# Fitting a nanobody to the helix and strand surface of a DUF2262 protein

This site on a DUF2262 domain-containing protein from Planctomycetia poses a mixed chemical problem. Hydrophobic side chains lie beside aspartates and exposed backbone, so a binder must cover greasy surface without leaving polar groups buried and unpaired.

Target: MSSNLTLTVRGHTVRVLDGHYTSEGKPTSAAEQFAEKIIAKLPTIKKFATQQLLETFNDVWAEDEVDELTPEQFAANLTSPKIVLADELGAASIYFSDSDMFGGHLIDVWINKGKIADASLQG

Starting nanobody: QVQLVESGGGLVQPGRSLRLSCAASGYSLSLFINAWYRQAPGKQRELVASIRRLGSTNYADSVKGRFTISRDNGKNTVYLQMNSLKPEDTAVYYCNVGFERYWGQGTQVTVSS

Predicted structure:
């Protein structure tokens, strides 16, 4: 049975999927430590998403040159992070609101084996 | 408007293969997570496979090693290669962009001896 536990870590809500529970139904210490590491790396995670998506935004989604963003402006638009720890050890998604940069989608930054691996749109 | 056109389903014997295609129009798939779901009669819809922008994939345990999701950005098309088909793979298969709630008609896959 899949159940979704929630942690609050430094003011962030972190959802924890089934692979991170103790026999008592609480998040493992490893899950809490991983969530702490993700939160500490949020600036780096935002920088990655910016490096991956900014050029496409400026080339395709910005209507003209005055609407183009700098890296700093793009990163500032990545708001309301929601963190979901996946079943696999060291895997997680961090979802940001796109602040309408891409029409109101979520930006999903994927961590695999503890490393930032992808930034994709969803939702 | 965005349209997704699924094709490639059919009736096949166990052990055979099928390749599903989902062609998109109205915008590019390339920035989005793309996915295949399936729904068997009387069961809840389940995620079968997904592929992220840079190619990372995820698969349901029941299909790992047998199914492969792929994408051709030049054709704006996502694929599901289904090998070693089993009767339990019988379902309507749907493609999905961005994990949106909208579903088309899907394509039927029936695996029976």
């Amino acid at each position: 049975m899949s159940s979704n536990l929630t942690l609050t870590v430094r003011g962030h809500t972190v959802r924890v999927l089934d692979g991170h529970y103790t026999s008592e139904g609480k998040p493992t210490s490893a899950a809490e430590q991983f969530a702490e590491k993700i939160i500490a790396k949020l600036p780096t995670i935002k920088k990655f998403a910016t490096q991956q998506l900014l050029e496409t935004f400026n080339d395709v989604w910005a209507e003209d040159e005055v609407d183009e963003l700098t890296p700093e402006q793009f990163a500032a638009n990545l708001t309301s992070p929601k963190i979901v720890l996946a079943d696999e050890l060291g895997a997680a998604s961090i979802y940001f609101s796109d602040s309408d940069m891409f029409g109101g989608h979520l930006i999903d930054v994927w961590i695999n084996k503890g490393k930032i691996a992808d930034a994709s749109l969803q939702g | 408007q965005v349209q997704l056109v699924e094709s490639g389903g059919g009736l096949v014997q166990p052990g055979r293969s099928l390749r599903l295609s989902c062609a998109a129009s109205g915008y590019s798939l390339s920035l989005f997570i793309n996915a295949w779901y399936r729904q068997a009669p009387g069961k809840q819809r389940e995620l079968v496979a997904s592929i992220r922008r840079l190619g990372s994939t995820n698969y349901a345990d029941s299909v790992k090693g047998r199914f492969t999701i792929s994408r051709d950005n030049g054709k704006n098309t996502v694929y599901l290669q289904m090998n070693s088909l089993k009767p339990e793979d019988t379902a309507v298969y749907y493609c999905n962009v961005g994990f949106e709630r909208y579903w088309g008609q899907g394509t039927q896959v029936t695996v029976s001896s």

All structures here are models, so every effect on binding is a prediction, not a measurement. Numbering runs sequentially along each chain, with no antibody scheme. Each round makes swaps in the template, the best nanobody so far.

## Round 1

The combination p.Ile33His + p.Arg52Phe + p.Gly98Thr comes out far behind in the prediction. No reliable pose emerges, so any explanation is inference. The template's Arg52, in CDR2, forms a salt bridge with target Asp108 and a hydrogen bond with target Ser93, which phenylalanine cannot supply.

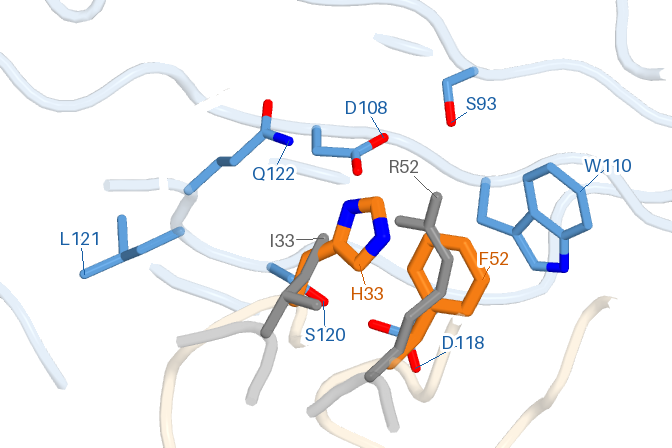
Swaps p.Arg52Phe and p.Ile33His near target Asp108, Trp110 and Ser120, with old side chains gray, new ones orange and target residues blue. These views use one predicted model apiece and draw its polar contacts as dashes; a bond that most other predictions lack is treated as absent in the text.

## Round 2

With p.Ile33Tyr + p.Glu100Pro, the prediction puts the design behind. In CDR1, Tyr33 keeps the backbone hydrogen bond to target Leu121 but loses isoleucine's packing against target Ser120. New CDR3 contacts with target Gly123, from Pro100 and the Phe99 backbone, apparently fail to compensate.

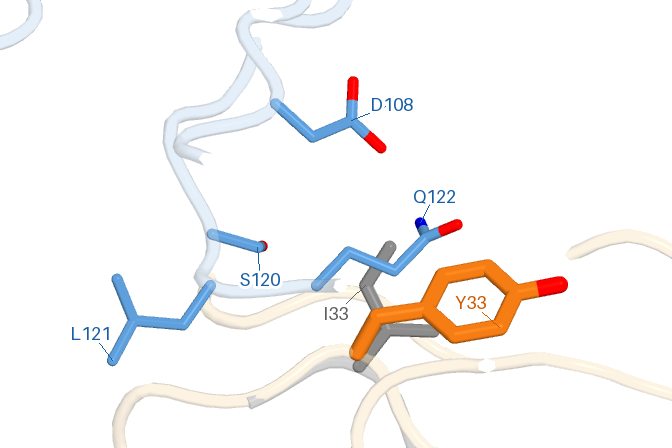
Swap p.Ile33Tyr beside target Ser120, Leu121 and Gln122.

## Round 3

Next, p.Leu31Ile + p.Arg52Gly + p.Glu100Arg lands far behind in the prediction. The model cannot place it confidently. Binder position 31 stays aliphatic and Glu100 was only grazing the target, so losing Arg52's salt bridge is the likeliest cause.

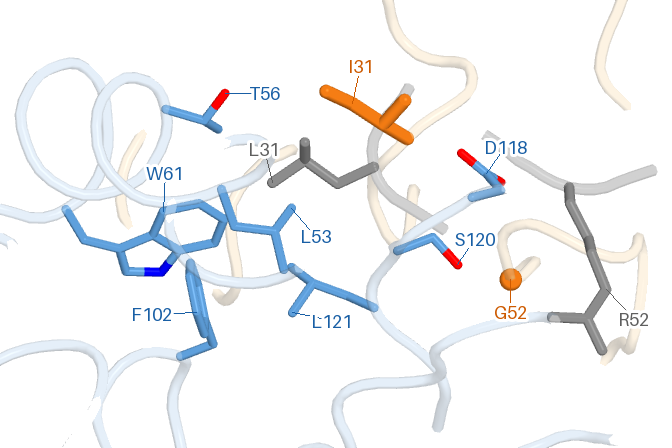
Swaps p.Leu31Ile and p.Arg52Gly near target Phe102, Asp118 and Leu121.

## Round 4

The prediction leaves p.Leu54Ser + p.Gly55Tyr + p.Phe99Tyr far behind. There is no trustworthy pose. The template's Leu54 packs against target Asp118 and bonds to it through its backbone. Shrinking that leucine while replacing the flexible Gly55 may distort CDR2.

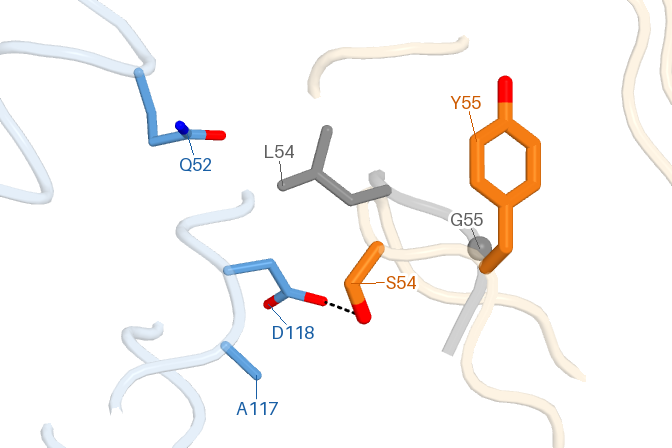
Swaps p.Leu54Ser and p.Gly55Tyr near target Gln52, Ala117 and Asp118.

## Round 5

For p.Phe32Tyr + p.Ile33Ala + p.Phe99Met, the predicted result is far behind the template. Its placement is uncertain. The original side chains cover target His105 and the Ser120 to Gln122 strand, and alanine in particular would cover less.

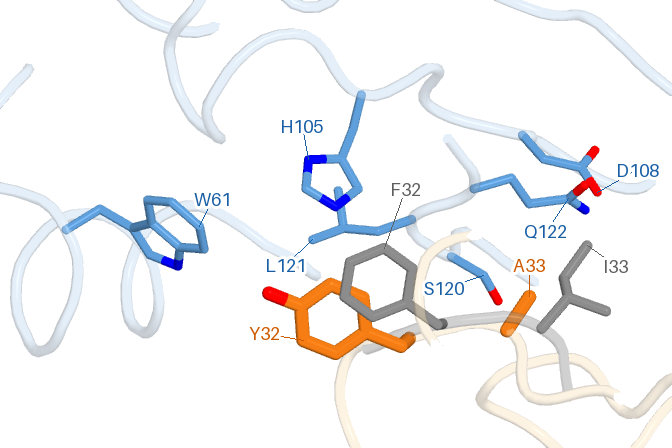
Swaps p.Ile33Ala and p.Phe32Tyr near target His105, Ser120 and Gln122.

## Round 6

The set p.Leu31Ile + p.Ser56Trp + p.Phe99Leu comes out ahead in the prediction and becomes the template. Ile31 keeps leucine's contacts with target Thr56, Phe102 and Leu121, adding Leu53 and Trp61 in the same hydrophobic patch. Where Ser56 only brushed target Trp110, Trp56 lies against target Ala117 and Asp118 and hydrogen bonds to the Ala117 backbone.

Binder Arg52 also gains a salt bridge to target Asp118, while Leu99 largely gives up packing on target Gln122. The credit cannot be divided among the swaps.

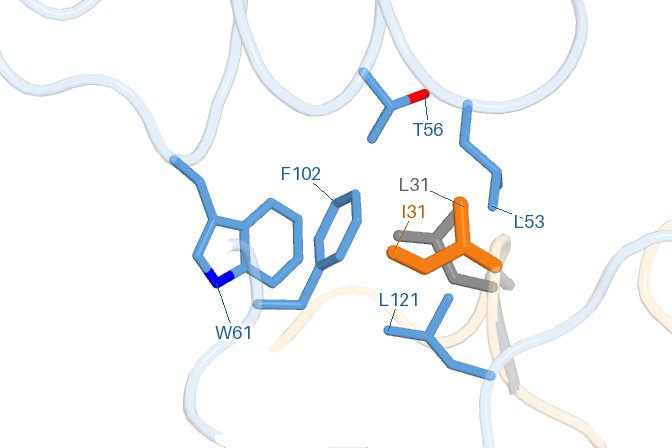
Swap p.Leu31Ile among target Leu53, Thr56, Trp61, Phe102 and Leu121.

## Round 7

Combining p.Arg52Gly + p.Arg53Asn sends the design far behind in the prediction. Gly52 forfeits the salt bridges to target Asp108 and Asp118, probably leaving those acids poorly compensated. Asn53 drops arginine's contacts with target Gln52 and Leu53 but adds a backbone bond to Asp118.

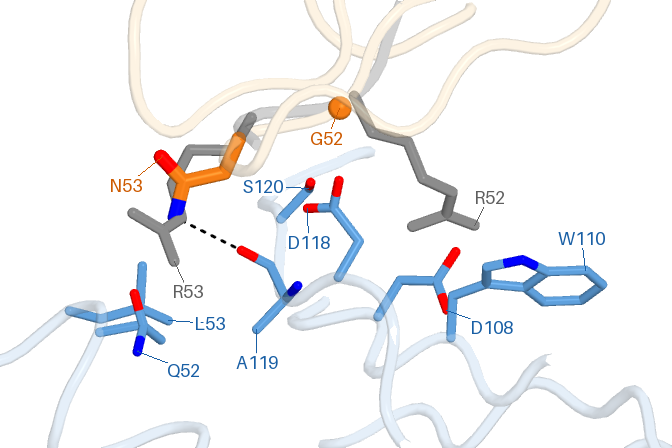
Swaps p.Arg53Asn and p.Arg52Gly near target Gln52, Asp108 and Asp118.

## Round 8

In the prediction, p.Tyr27Gly + p.Ile31Trp + p.Phe32Tyr finishes far behind. Gly27 abandons target Trp61 and His105. Trp31 reaches target Val60 but loses Leu53, Phe102 and Leu121 packing, suggesting it is too bulky to settle in. Tyr32's new hydrogen bond to target His105 does not rescue the design.

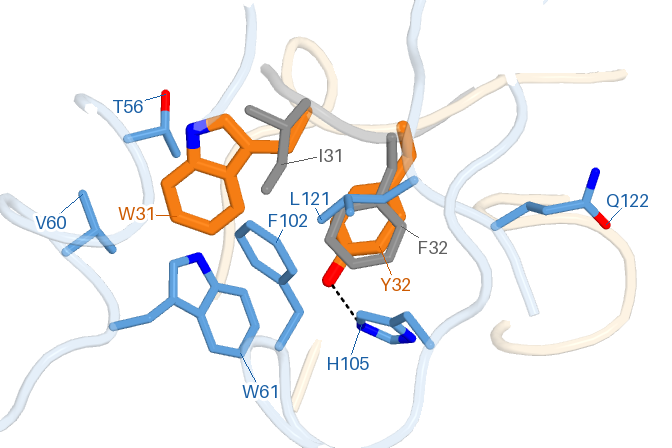
Swaps p.Ile31Trp and p.Phe32Tyr near target Val60, Trp61 and His105.

## Round 9

The pair p.Arg53Asn + p.Gly98Tyr moves ahead in the prediction and is carried forward. Asn53 again trades target Gln52 and Leu53 for a backbone bond to Asp118. Tyr98 preserves glycine's backbone bond to target Gly123 and adds packing on Gln122, as does binder Val97, although binder Arg101 loses contacts. Since Asn53 is tolerated here, Gly52 looks like the liability in round 7.

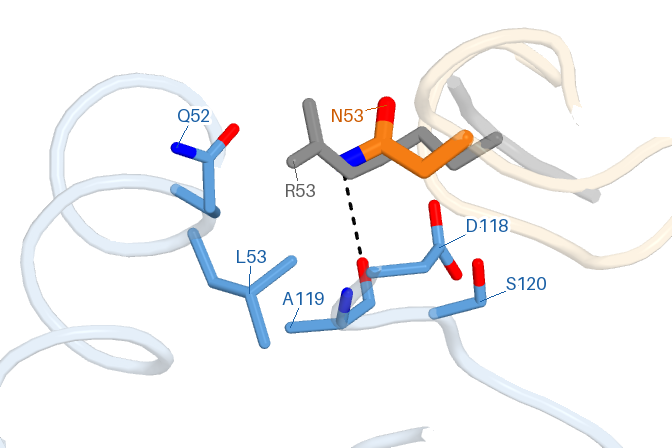
Swap p.Arg53Asn near target Gln52, Asp118, Ala119 and Ser120.

## Round 10

With p.Ile33Ser + p.Arg52Lys + p.Trp56Ser, the design falls far behind in the prediction. Lys52 bridges target Asp108 but not Asp118, whereas arginine's broad guanidinium served both. Ser33 hydrogen bonds to target Ser120 and Gln122, and Ser56 to target Asp118. Those bonds may be poor payment for the lost bulk, especially tryptophan's cover of target Trp110 and Ala117.

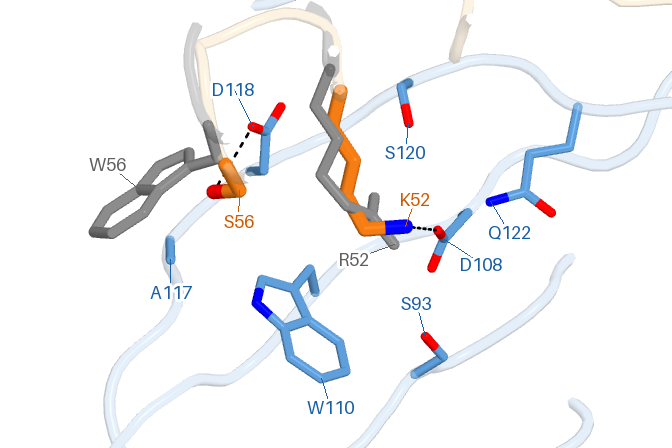
Swaps p.Arg52Lys and p.Trp56Ser near target Asp108, Trp110, Ala117 and Asp118.

## Round 11

The prediction places p.Tyr27Phe + p.Phe32Leu behind. Phe27 does not hold tyrosine's contact with target Trp61. Leu32 retains target Leu121 but loses Trp61 and His105, ring-bearing neighbors that probably suit a flat aromatic partner.

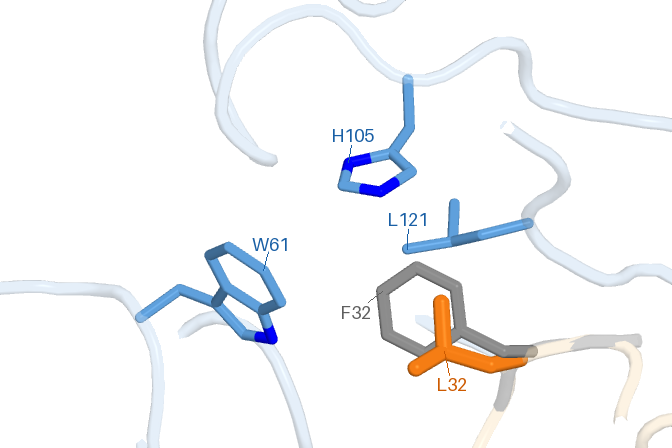
Swap p.Phe32Leu near target Trp61, His105 and Leu121.

## Round 12

The trio p.Ser28Arg + p.Phe32Leu + p.Arg52Ala ends far behind in the prediction. No dependable pose is found. Ser28 had no stable contact to lose, so the missing ring at binder position 32 and charge at 52 are the stronger suspects.

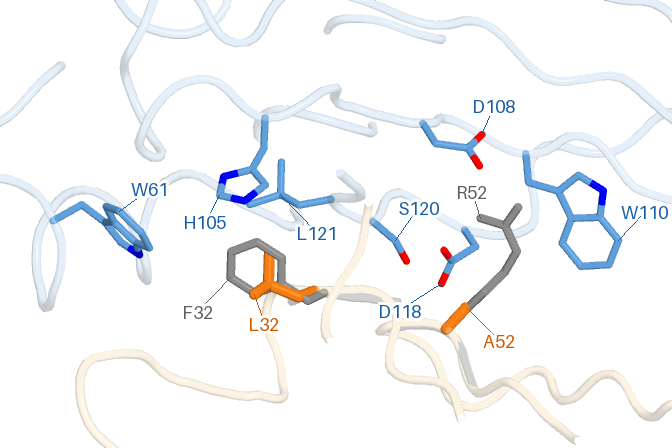
Swaps p.Arg52Ala and p.Phe32Leu near target His105, Asp108 and Asp118, with the variant overlaid on the earlier design's pose.

## Round 13

Together, p.Ser28Pro + p.Leu99Asn + p.Glu100Gly pull ahead in the prediction, giving a new template. Unlike serine, Pro28 packs against target Val60 and Trp61, and its ring may also stiffen CDR1. Asn99 turns leucine's glancing contact with target Gln122 into a hydrogen bond, a natural pairing of amides. Gly100 surrenders a hydrogen bond to target His105, evidently an affordable loss in this combination.

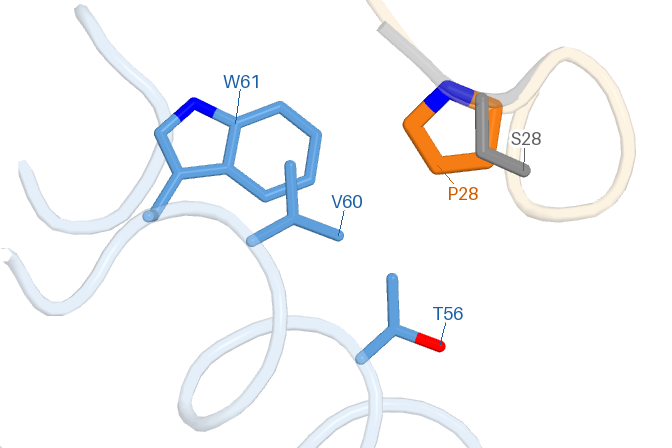
Swap p.Ser28Pro beside target Thr56, Val60 and Trp61.

## Round 14

Introducing p.Ile31Met + p.Ile33Tyr leaves the design behind in the prediction. Both positions keep their backbone bonds to target Leu121, but Met31 loses target Trp61, and Tyr33 loses target Asp108 and Ser120. Compact, branched side chains seem to fit better.

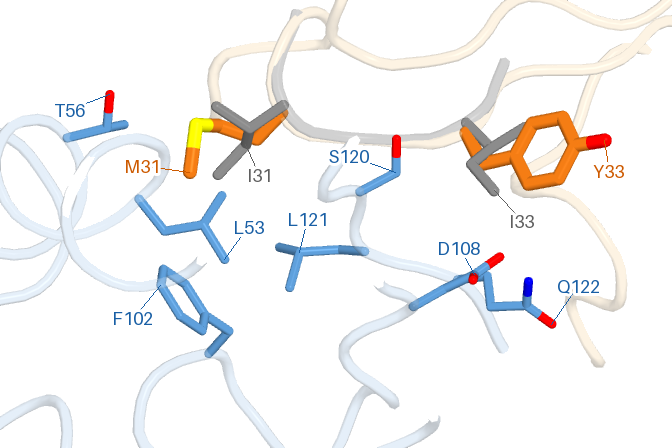
Swaps p.Ile31Met and p.Ile33Tyr near target Phe102, Asp108, Ser120 and Leu121.

## Round 15

The variant p.Trp56Val + p.Tyr98Gln comes out behind in the prediction. Val56 hardly reaches the target's Trp110, Ala117 and Asp118, and loses the hydrogen bond to Ala117. Gln98 keeps the backbone bond to target Gly123 but stops packing on Gln122. Either lost ring could be responsible.

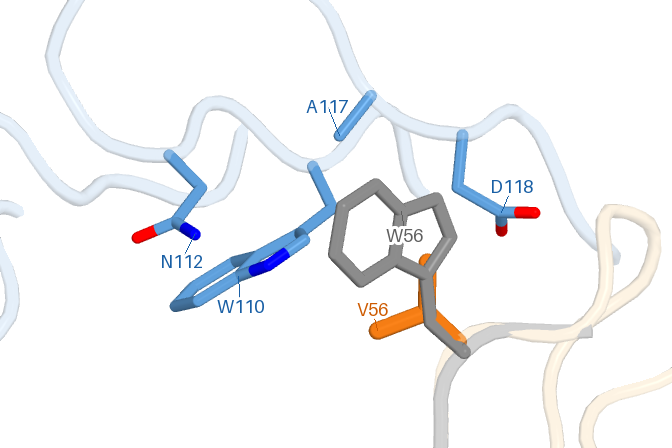
Swap p.Trp56Val near target Trp110, Ala117 and Asp118.

## Round 16

The prediction has p.Ile31Met + p.Arg52Gly far behind. The model gives no convincing pose. Met31 still allowed one in round 14, which points to the loss of Arg52's salt bridges.

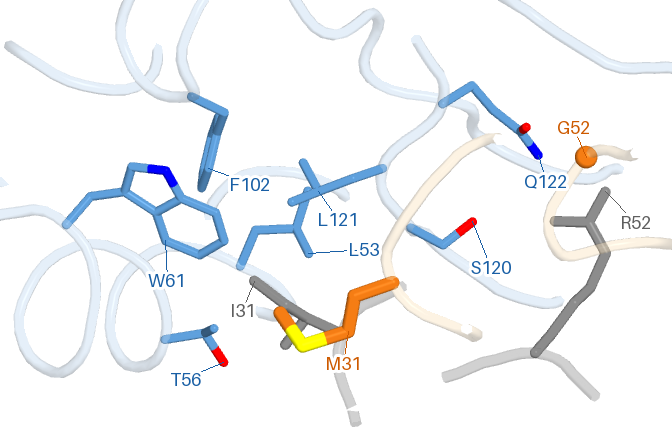
Swaps p.Ile31Met and p.Arg52Gly near target Trp61, Phe102, Ser120 and Leu121.

## The resulting design

The round 13 template is best overall, far ahead of the start in the prediction and with a confidently modeled interface. It carries p.Ser28Pro + p.Leu31Ile + p.Arg53Asn + p.Ser56Trp + p.Gly98Tyr + p.Phe99Asn + p.Glu100Gly.

Final nanobody: QVQLVESGGGLVQPGRSLRLSCAASGYPLSIFINAWYRQAPGKQRELVASIRNLGWTNYADSVKGRFTISRDNGKNTVYLQMNSLKPEDTAVYYCNVYNGRYWGQGTQVTVSS

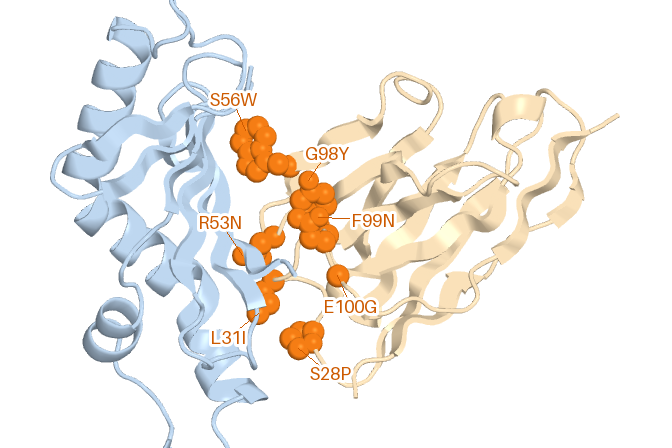
The whole final complex, with the target pale blue, the binder pale orange and side chains that differ from the start as orange spheres.

## What this target wants

The predictions favor arginine at binder position 52, facing target Asp108 and Asp118. Every variant replacing it falls far behind, even with lysine, although each also carries other swaps.

In CDR1, they favor isoleucine at 31 in the hydrophobic patch and at 33 along the strand, both bonding through their backbones to target Leu121. Tyr27, Pro28 and Phe32 gather around target Trp61. In CDR2, Asn53 and Leu54 hydrogen bond along target Asp118 to Ser120, while the large Trp56 covers target Trp110 and Ala117. In CDR3, an aromatic at 98 and an amide at 99 suit target Gln122.

The predictions argue against enlarging binder positions 31 and 33, removing the rings at 32 and 56, or trading close packing for small polar side chains merely to add hydrogen bonds.